The starting design is a 71-residue minibinder whose two helices lie against a peptidylprolyl isomerase from Pseudomonadota, an enzyme that speeds cis–trans isomerization of proline peptide bonds.

Target sequence: MEEYFSMNSPKFDAIEVSHILLDDEGKAKEMISYLRDDPDAFAEMAREHSIADTKDSGGVIGKVLRGSLKPDIEAKIFNAAVGDLLGPFASLDRSCFEIFAVTAKYPAQLDEDVASEIKRLLREQWLMTRAQEHIIEAL

Starting binder: SRERAERVLAEVERLKRRFLADAREDYRARVAGAGRGRRAQEYFRYERRAERIRAFFDRLAREVLRRARRQ

Backbone model:
Amino acid sequence: MEEYFSMNSPKFDAIEVSHILLDDEGKAKEMISYLRDDPDAFAEMAREHSIADTKDSGGVIGKVLRGSLKPDIEAKIFNAAVGDLLGPFASLDRSCFEIFAVTAKYPAQLDEDVASEIKRLLREQWLMTRAQEHIIEAL
Amino acid sequence: SRERAERVLAEVERLKRRFLADAREDYRARVAGAGRGRRAQEYFRYERRAERIRAFFDRLAREVLRRARRQ
């Protein structure tokens, strides 16, 4: 377990993010351009313009665990630096457009949730290896 | 023998389906009574797990075919 965590710890990283959700692509593009010039305005712009429930908290989502987002968005957010702005990302039906700000990064810790996930992964890998051995012997 | 390889490939497919079903059952148990955020996280973990299972057994099927050709 600890060995697996040590070799695979980036898979269990978390980050802290904020976001602004808009219903117009042009507005979202203008917003991210403005915020790149004035990043300190993020919370104010979220309160004034975001259509998300988080607008009143300045767009704060909080801690996001690796594995919680769509893979393409997640890869970009987890590779970004603290202070980076990302987006706009369109929803599947293109009715909404989302801008993210990365506000903190948290290296993985071997807590109870991570330990449970690792145990599950290792058991599954062991079972699949046994199945493979059975198949190869049947040839 | 072609018939033996076909039987083994059928077994690979049955195993793949079993592992995928087990992953889905585990997902359902984990999200029972969970809030929206936890359900979303567990769904994406399940989706990645399912993709690993598919990739593993698809590779195994290719290995079976490769070994069958060498015989």
């Amino acid at each position: 377990m600890e060995e697996y965590f040590s070799m695979n710890s980036p898979k269990f990283d978390a980050i802290e993010v904020s976001h602004i959700l808009l219903d117009d692509e042009g507005k979202a593009k203008e917003m991210i351009s403005y915020l790149r010039d004035d990043p300190d305005a993020f919370a104010e712009m979220a309160r004034e313009h975001s259509i998300a429930d988080t607008k009143d908290s300045g767009g704060v989502i909080g801690k996001v665990l690796r594995g919680s987002l769509k893979p393409d968005i997640e890869a970009k957010i987890f590779n970004a630096a603290v202070g980076d702005l990302l987006g706009p990302f369109a929803s599947l039906d293109r009715s909404c457009f989302e801008i993210f700000a990365v506000t903190a990064k948290y290296p993985a810790q071997l807590d109870e949730d991570v330990a449970s996930e690792i145990k599950r992964l290792l058991r599954e890998q062991w079972l699949m290896t046994r199945a493979q051995e059975h198949i190869i012997e049947a040839l | 023998s072609r018939e033996r390889a076909e039987r083994v490939l059928a077994e690979v497919e049955r195993l793949k389906r079993r592992f995928l079903a087990d992953a889905r059952e585990d997902y359902r148990a984990r999200v029972a009574g969970a809030g929206r955020g936890r359900r979303a996280q567990e769904y994406f973990r399940y989706e990645r797990r399912a993709e690993r299972i598919r990739a593993f057994f698809d590779r195994l099927a290719r290995e079976v075919l490769r070994r069958a050709r060498r015989q």

Nonpolar side chains from both binder helices cover the target's C-terminal stretch, from Leu127 to Leu139. Binder arginines meet the target's Asp113, Glu117, Arg120 and Glu124, while binder Phe44 rests on the target loop at Ser68 and Leu69. All structures and binding effects here are computed rather than measured, and may be mistaken. Each variant is compared with the baseline, the best design up to that point.

## Variant 1: R45N and F56A

Together, these helix 2 substitutions are predicted to be damaging. Asn45 gives up the arginine's salt bridge to target Asp113. Ala56 still meets target Met128 but, unlike phenylalanine, misses Gln132. Either shortened side chain could be responsible.

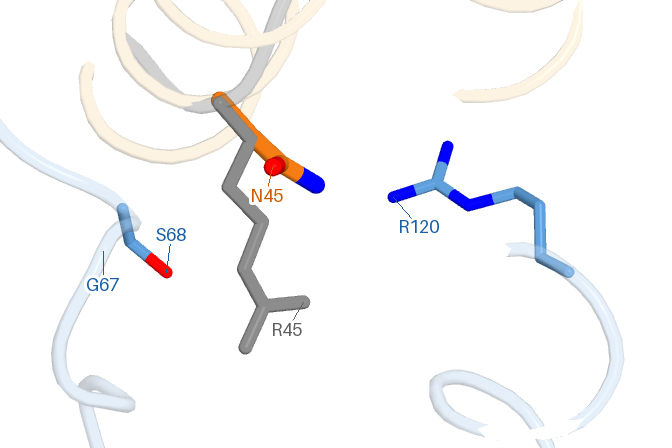
R45N near target Ser68 and Arg120, with the old binder overlaid on the new pose; close-ups show old side chains gray, new ones orange and target residues blue. In every panel, a dashed line is a polar contact in that particular model; the discussion ignores those that don't recur across predictions.

## Variant 2: E11L and L15A

This pair in helix 1 is predicted to be tolerated. Both original residues pack against target Ile135, and Leu15 also reaches target Ala131. Their replacements only graze the surface, suggesting that this packing has some slack.

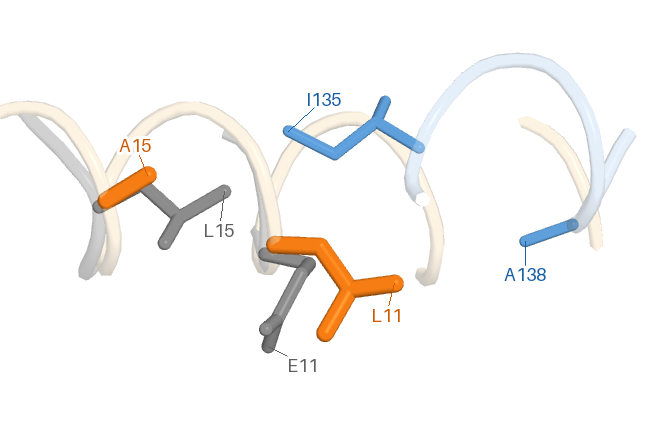
E11L and L15A beside target Ile135 and Ala138, with the old binder overlaid.

## Variant 3: V64Y

Near the end of helix 2, V64Y is predicted to be damaging. Tyrosine keeps the valine's contact with target Leu139, but binder Val8 loses target Ala138 and binder Arg67 loses target Ile136. The bulky ring may unsettle its neighbors.

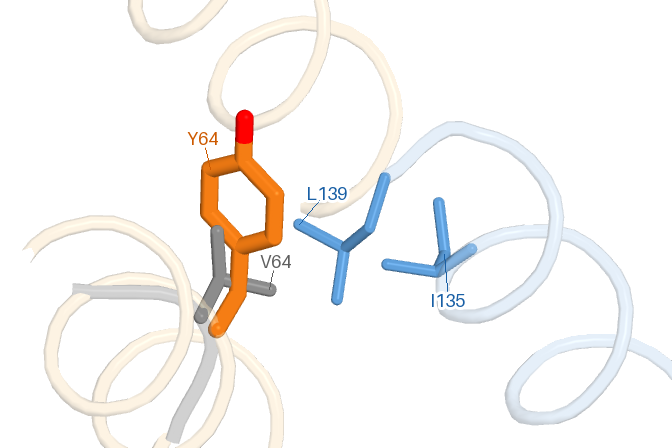
V64Y with target Ile135 and Leu139.

## Variant 4: Q41W and V64T

The prediction for these two helix 2 substitutions is that they are damaging. Where Gln41 brushes target Ser68, tryptophan lies against the target's Val64 and Leu65. Binder Thr64 retains target Leu139 but brings a hydroxyl to a nonpolar contact. Both salt bridges to target Asp113 disappear, and we cannot separate the causes.

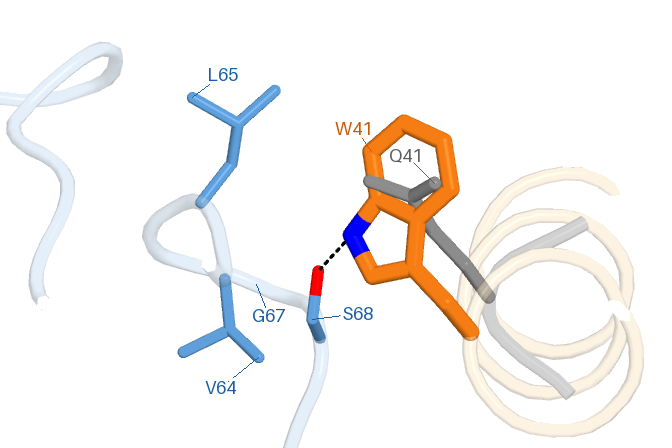
Q41W with target Val64, Leu65 and Ser68.

## Variant 5: V12L

Adding one carbon in helix 1, V12L is predicted to be damaging. Both side chains touch target Ile135, but binder Leu60 now loses that residue and binder Val8 loses target Ala138. Leucine may crowd a closely fitted cluster.

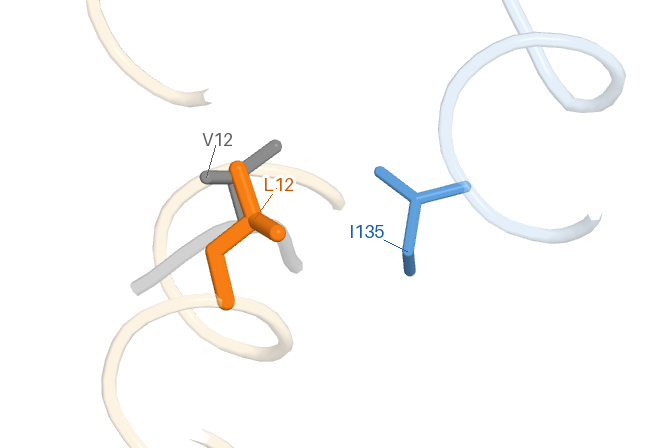
V12L against target Ile135.

## Variant 6: R30A

R30A, in helix 1, is predicted to be tolerated. Alanine removes a positive charge from beside target Arg120, but also the packing there, and binder salt bridges to target Arg120 and Asp113 go too. Relief and loss may cancel.

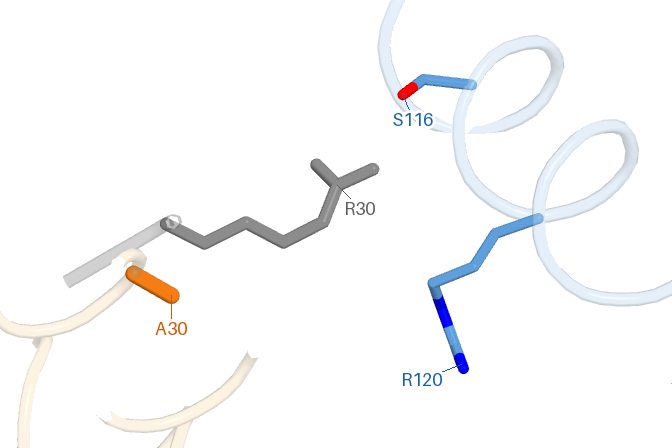
R30A near target Ser116 and Arg120.

## Variant 7: R4K

At the start of helix 1, R4K is expected to be tolerated. Lysine preserves the charge and turns a glancing contact with target Leu139 into packing, apparently too peripheral a gain to matter.

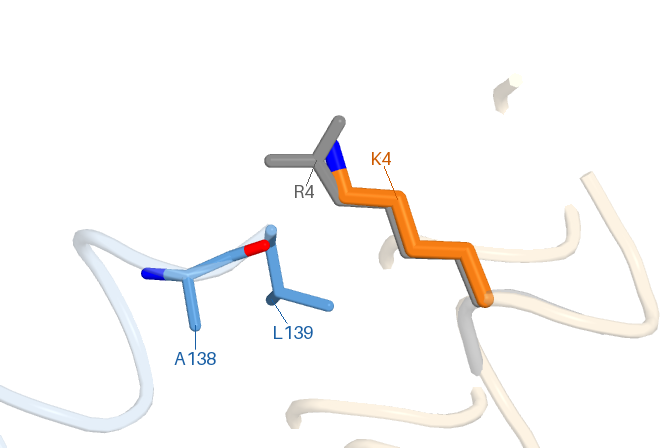
R4K beside target Ala138 and Leu139.

## Variant 8: R36P

R36P, at the beginning of helix 2, is predicted to be advantageous. Arginine has no lasting partner, whereas proline sits against the target loop at Asp53 and Thr54. Binder Arg39 gains a salt bridge to target Asp53, binder Gln41 hydrogen-bonds to the backbone of target Ile61, and binder Phe44 reaches target Phe100.

Proline restricts the backbone and often suits a helix's first turn, so it may help seat this whole segment. We carry R36P forward in the new baseline.

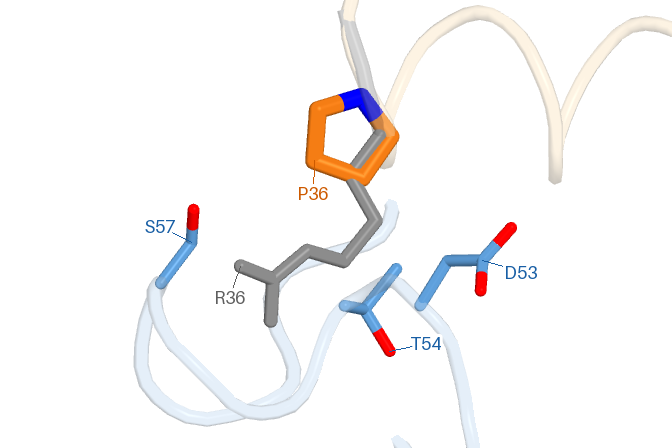
R36P with target Asp53 and Thr54, with the old binder overlaid.

## Variant 9: Q41R

On this baseline, Q41R is predicted to be tolerated. Arginine preserves the glutamine's packing and backbone hydrogen bond at target Ile61, while trading target Lys63 for Gly62 and Val64. Either long polar side chain seems to suit this strand.

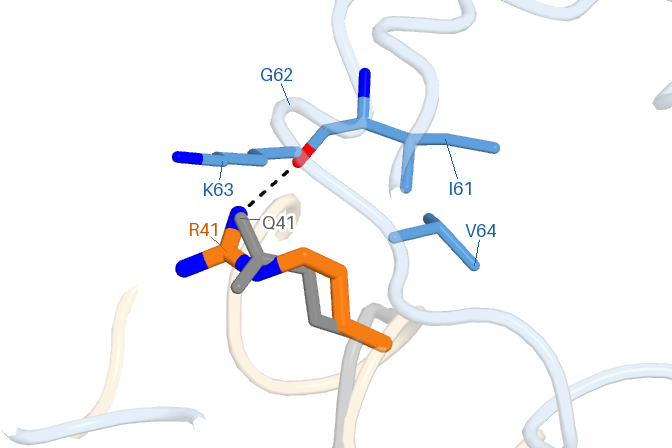
Q41R along target Ile61, Gly62, Lys63 and Val64.

## Variant 10: G37L and R45S

This helix 2 pair is predicted to be severely damaging. Leucine packs on target Ile61, which glycine only skims, and Ser45 withdraws the charge near target Arg120 without finding a partner. The binder loses its Arg39 salt bridge and Gln41 backbone hydrogen bond. Bulk at position 37 may push the helix away, though serine could also contribute.

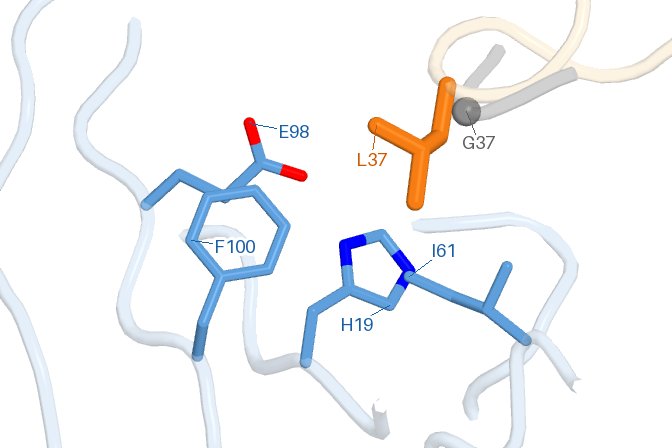
G37L near target Ile61 and Phe100, with the old binder overlaid.

## Variant 11: F44N and R45H

Substituted together, these helix 2 neighbors are predicted to be very damaging. Phe44 packs among target Ile61, Leu69 and Phe100; asparagine keeps only Leu69 of these and hydrogen-bonds to the backbone of target Ser68. His45 replaces a like-charge approach to target Arg120 with a hydrogen bond to target Glu117. The new bonds probably cannot repay the lost nonpolar packing.

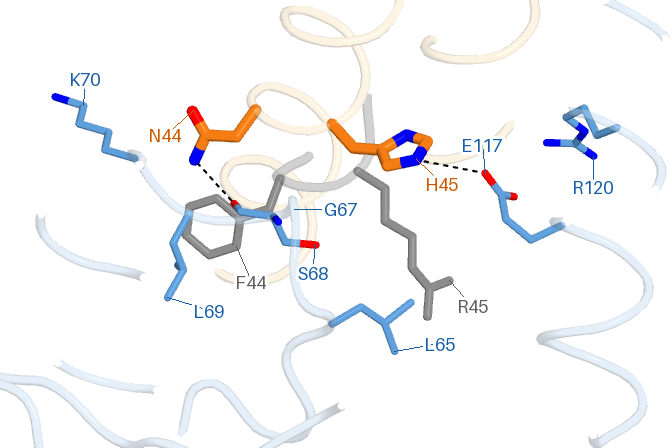
F44N and R45H with target Ser68, Leu69, Glu117 and Arg120.

## Variant 12: L15Y

Back in helix 1, L15Y is predicted to be tolerated. Tyrosine keeps the leucine's contact with target Ile135, adds target Ala131 and hydrogen-bonds to target His134. The ring evidently fits, but the contacts do not explain why it brings no gain.

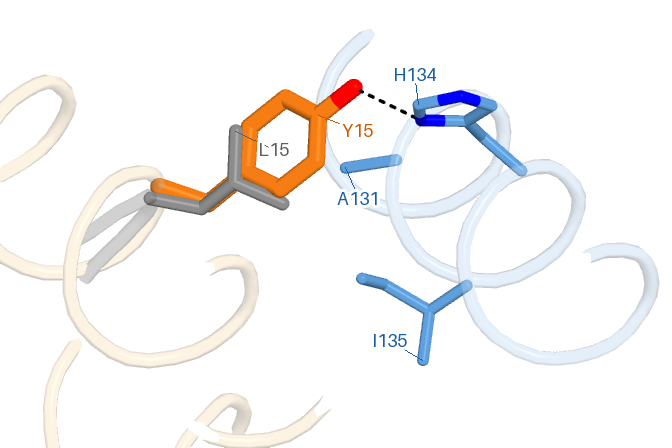
L15Y with target Ala131, His134 and Ile135.

## Variant 13: F44L and E47A

These helix 2 substitutions are jointly predicted to be damaging. Leucine retains target Ile61 and Leu69 and picks up target Val64, but misses Phe100. Ala47 drops the glutamate's faint contact with target Lys70. The missing aromatic contact is a plausible cause, although it is not isolated here.

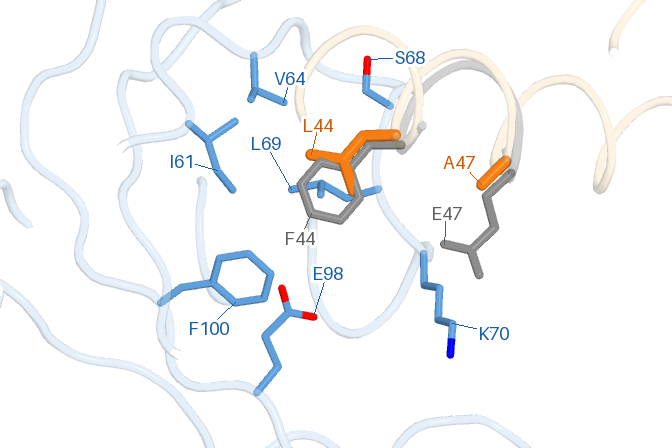
F44L and E47A with target Ile61, Leu69, Lys70 and Phe100.

## Variant 14: F56M

Further along helix 2, F56M is predicted to be tolerated. Methionine reaches both of the phenylalanine's target partners, Met128 and Gln132, although binder Ile53 and Phe57 each lose a contact. Nonpolar reach seems to matter more here than a ring.

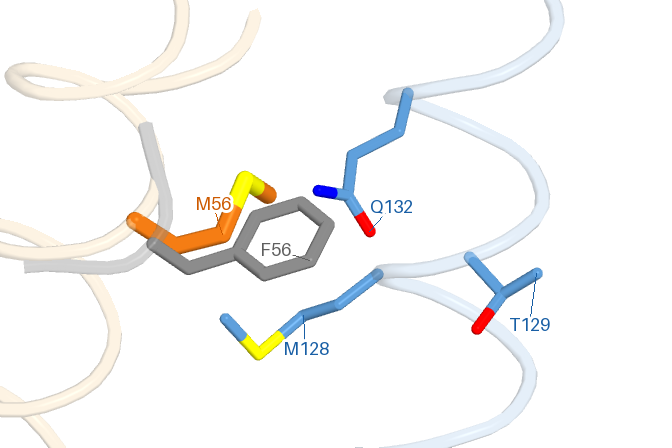
F56M against target Met128 and Gln132.

## Variant 15: L15Y and R49N

With one substitution in each helix, this variant is predicted to be advantageous. Tyr15 again extends the leucine's packing and hydrogen-bonds to target His134. Asn49 exchanges a salt bridge with target Glu124 for hydrogen bonds to both Glu124 and target Arg120, as a neutral amide can both donate and accept.

Since L15Y alone makes no appreciable difference, the gain probably comes from R49N or from the combination. Both join the baseline.

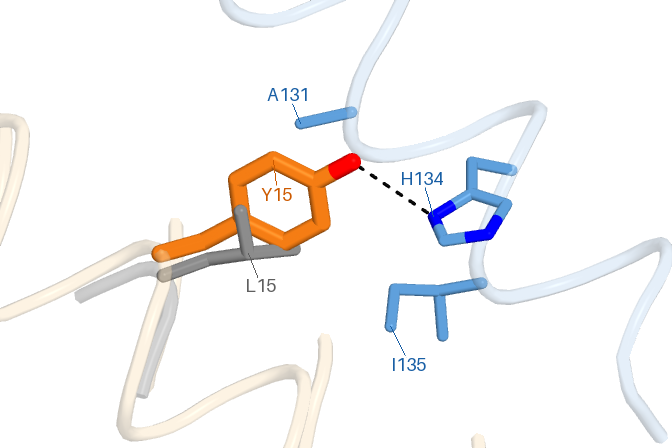
L15Y beside target Ala131, His134 and Ile135.

## Variant 16: F44Q

On its own, F44Q is predicted to be severely damaging. Glutamine hydrogen-bonds to the backbone of target Leu65 but abandons target Ile61, Leu69 and Phe100. Binder Pro36 and Arg39 also lose their hold on the target's Asp53 loop, suggesting that the phenylalanine anchors this end of helix 2.

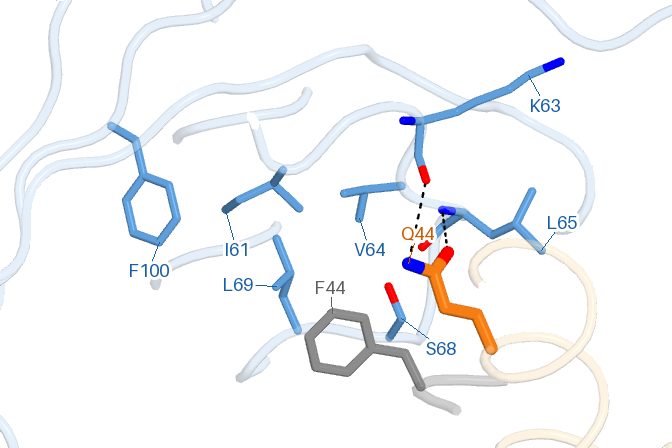
F44Q among target Ile61, Leu65, Leu69 and Phe100.

## Variant 17: E11L and G37T

The computed effect of this pair is strongly damaging. In helix 1, Leu11 turns a marginal contact into packing on target His134 and Ile135, while binder Val8 and Leu60 lose Ile135. Thr37 packs on target Ile61 and hydrogen-bonds to the backbone of target Val60, both of which glycine merely brushes. E11L was tolerated in an earlier pairing, so crowding by threonine is the likelier cause, though unproven.

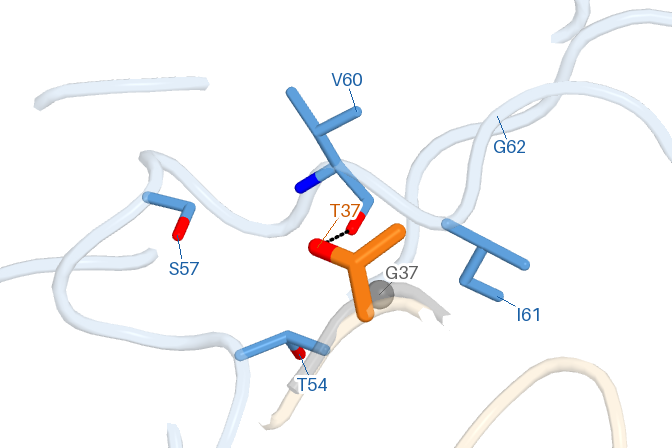
G37T beside target Val60 and Ile61.

## Variant 18: G37T and F44Q

Combined, these substitutions are predicted to be highly damaging. Thr37 again hydrogen-bonds to the backbone of target Val60, while Gln44 keeps only target Leu69 of the phenylalanine's partners. Binder salt bridges to target Asp53 and Asp113 vanish. F44Q is already very costly alone, so we cannot judge the threonine's share.

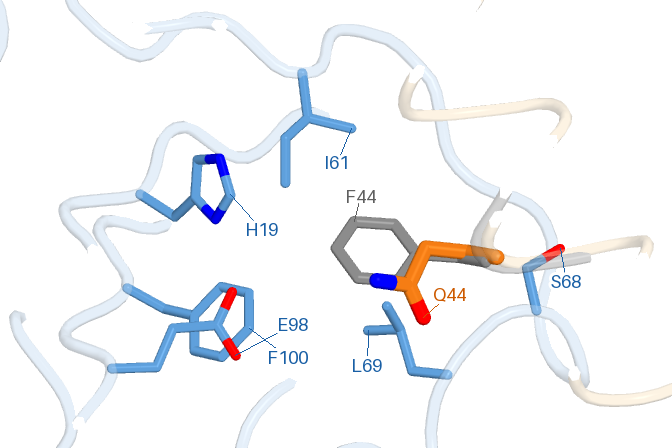
F44Q near target Ile61, Leu69 and Phe100.

## What this target wants

The best design overall is variant 15, carrying L15Y, R36P and R49N. It is predicted to be far better than the start, with a confidently modelled interface.

Final binder: SRERAERVLAEVERYKRRFLADAREDYRARVAGAGPGRRAQEYFRYERNAERIRAFFDRLAREVLRRARRQ

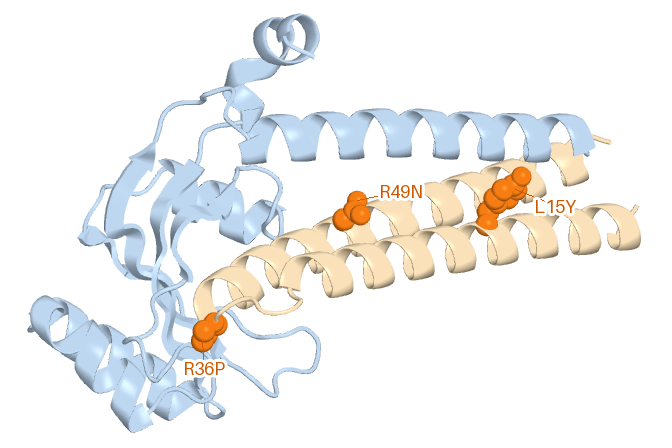
The final complex, with the target pale blue, the binder pale orange and the substituted side chains as orange spheres.

The predictions favor two nonpolar anchors. One is binder Phe44 among target Ile61, Leu69 and Phe100, supported by Pro36 against the target's Asp53 loop and a long polar side chain at binder position 41. The other covers target Leu127 to Leu139, using binder Val8, Val12, Tyr15, Phe19, Phe56, Phe57, Leu60 and Val64. Here, binder positions 12 and 64 appear to prefer compact valine, position 56 accepts methionine, and position 15 is permissive.

Between the anchors, the predictions favor neutral Asn49, tested alongside Tyr15, bridging target Arg120 and Glu124. They argue against polar replacements for binder Phe44, and against enlarging binder Val12 or Val64. They also lean toward keeping binder Gly37 and Arg45, although each was only substituted in pairs. An added hydrogen bond is a poor trade in these models when it costs an anchor its packing.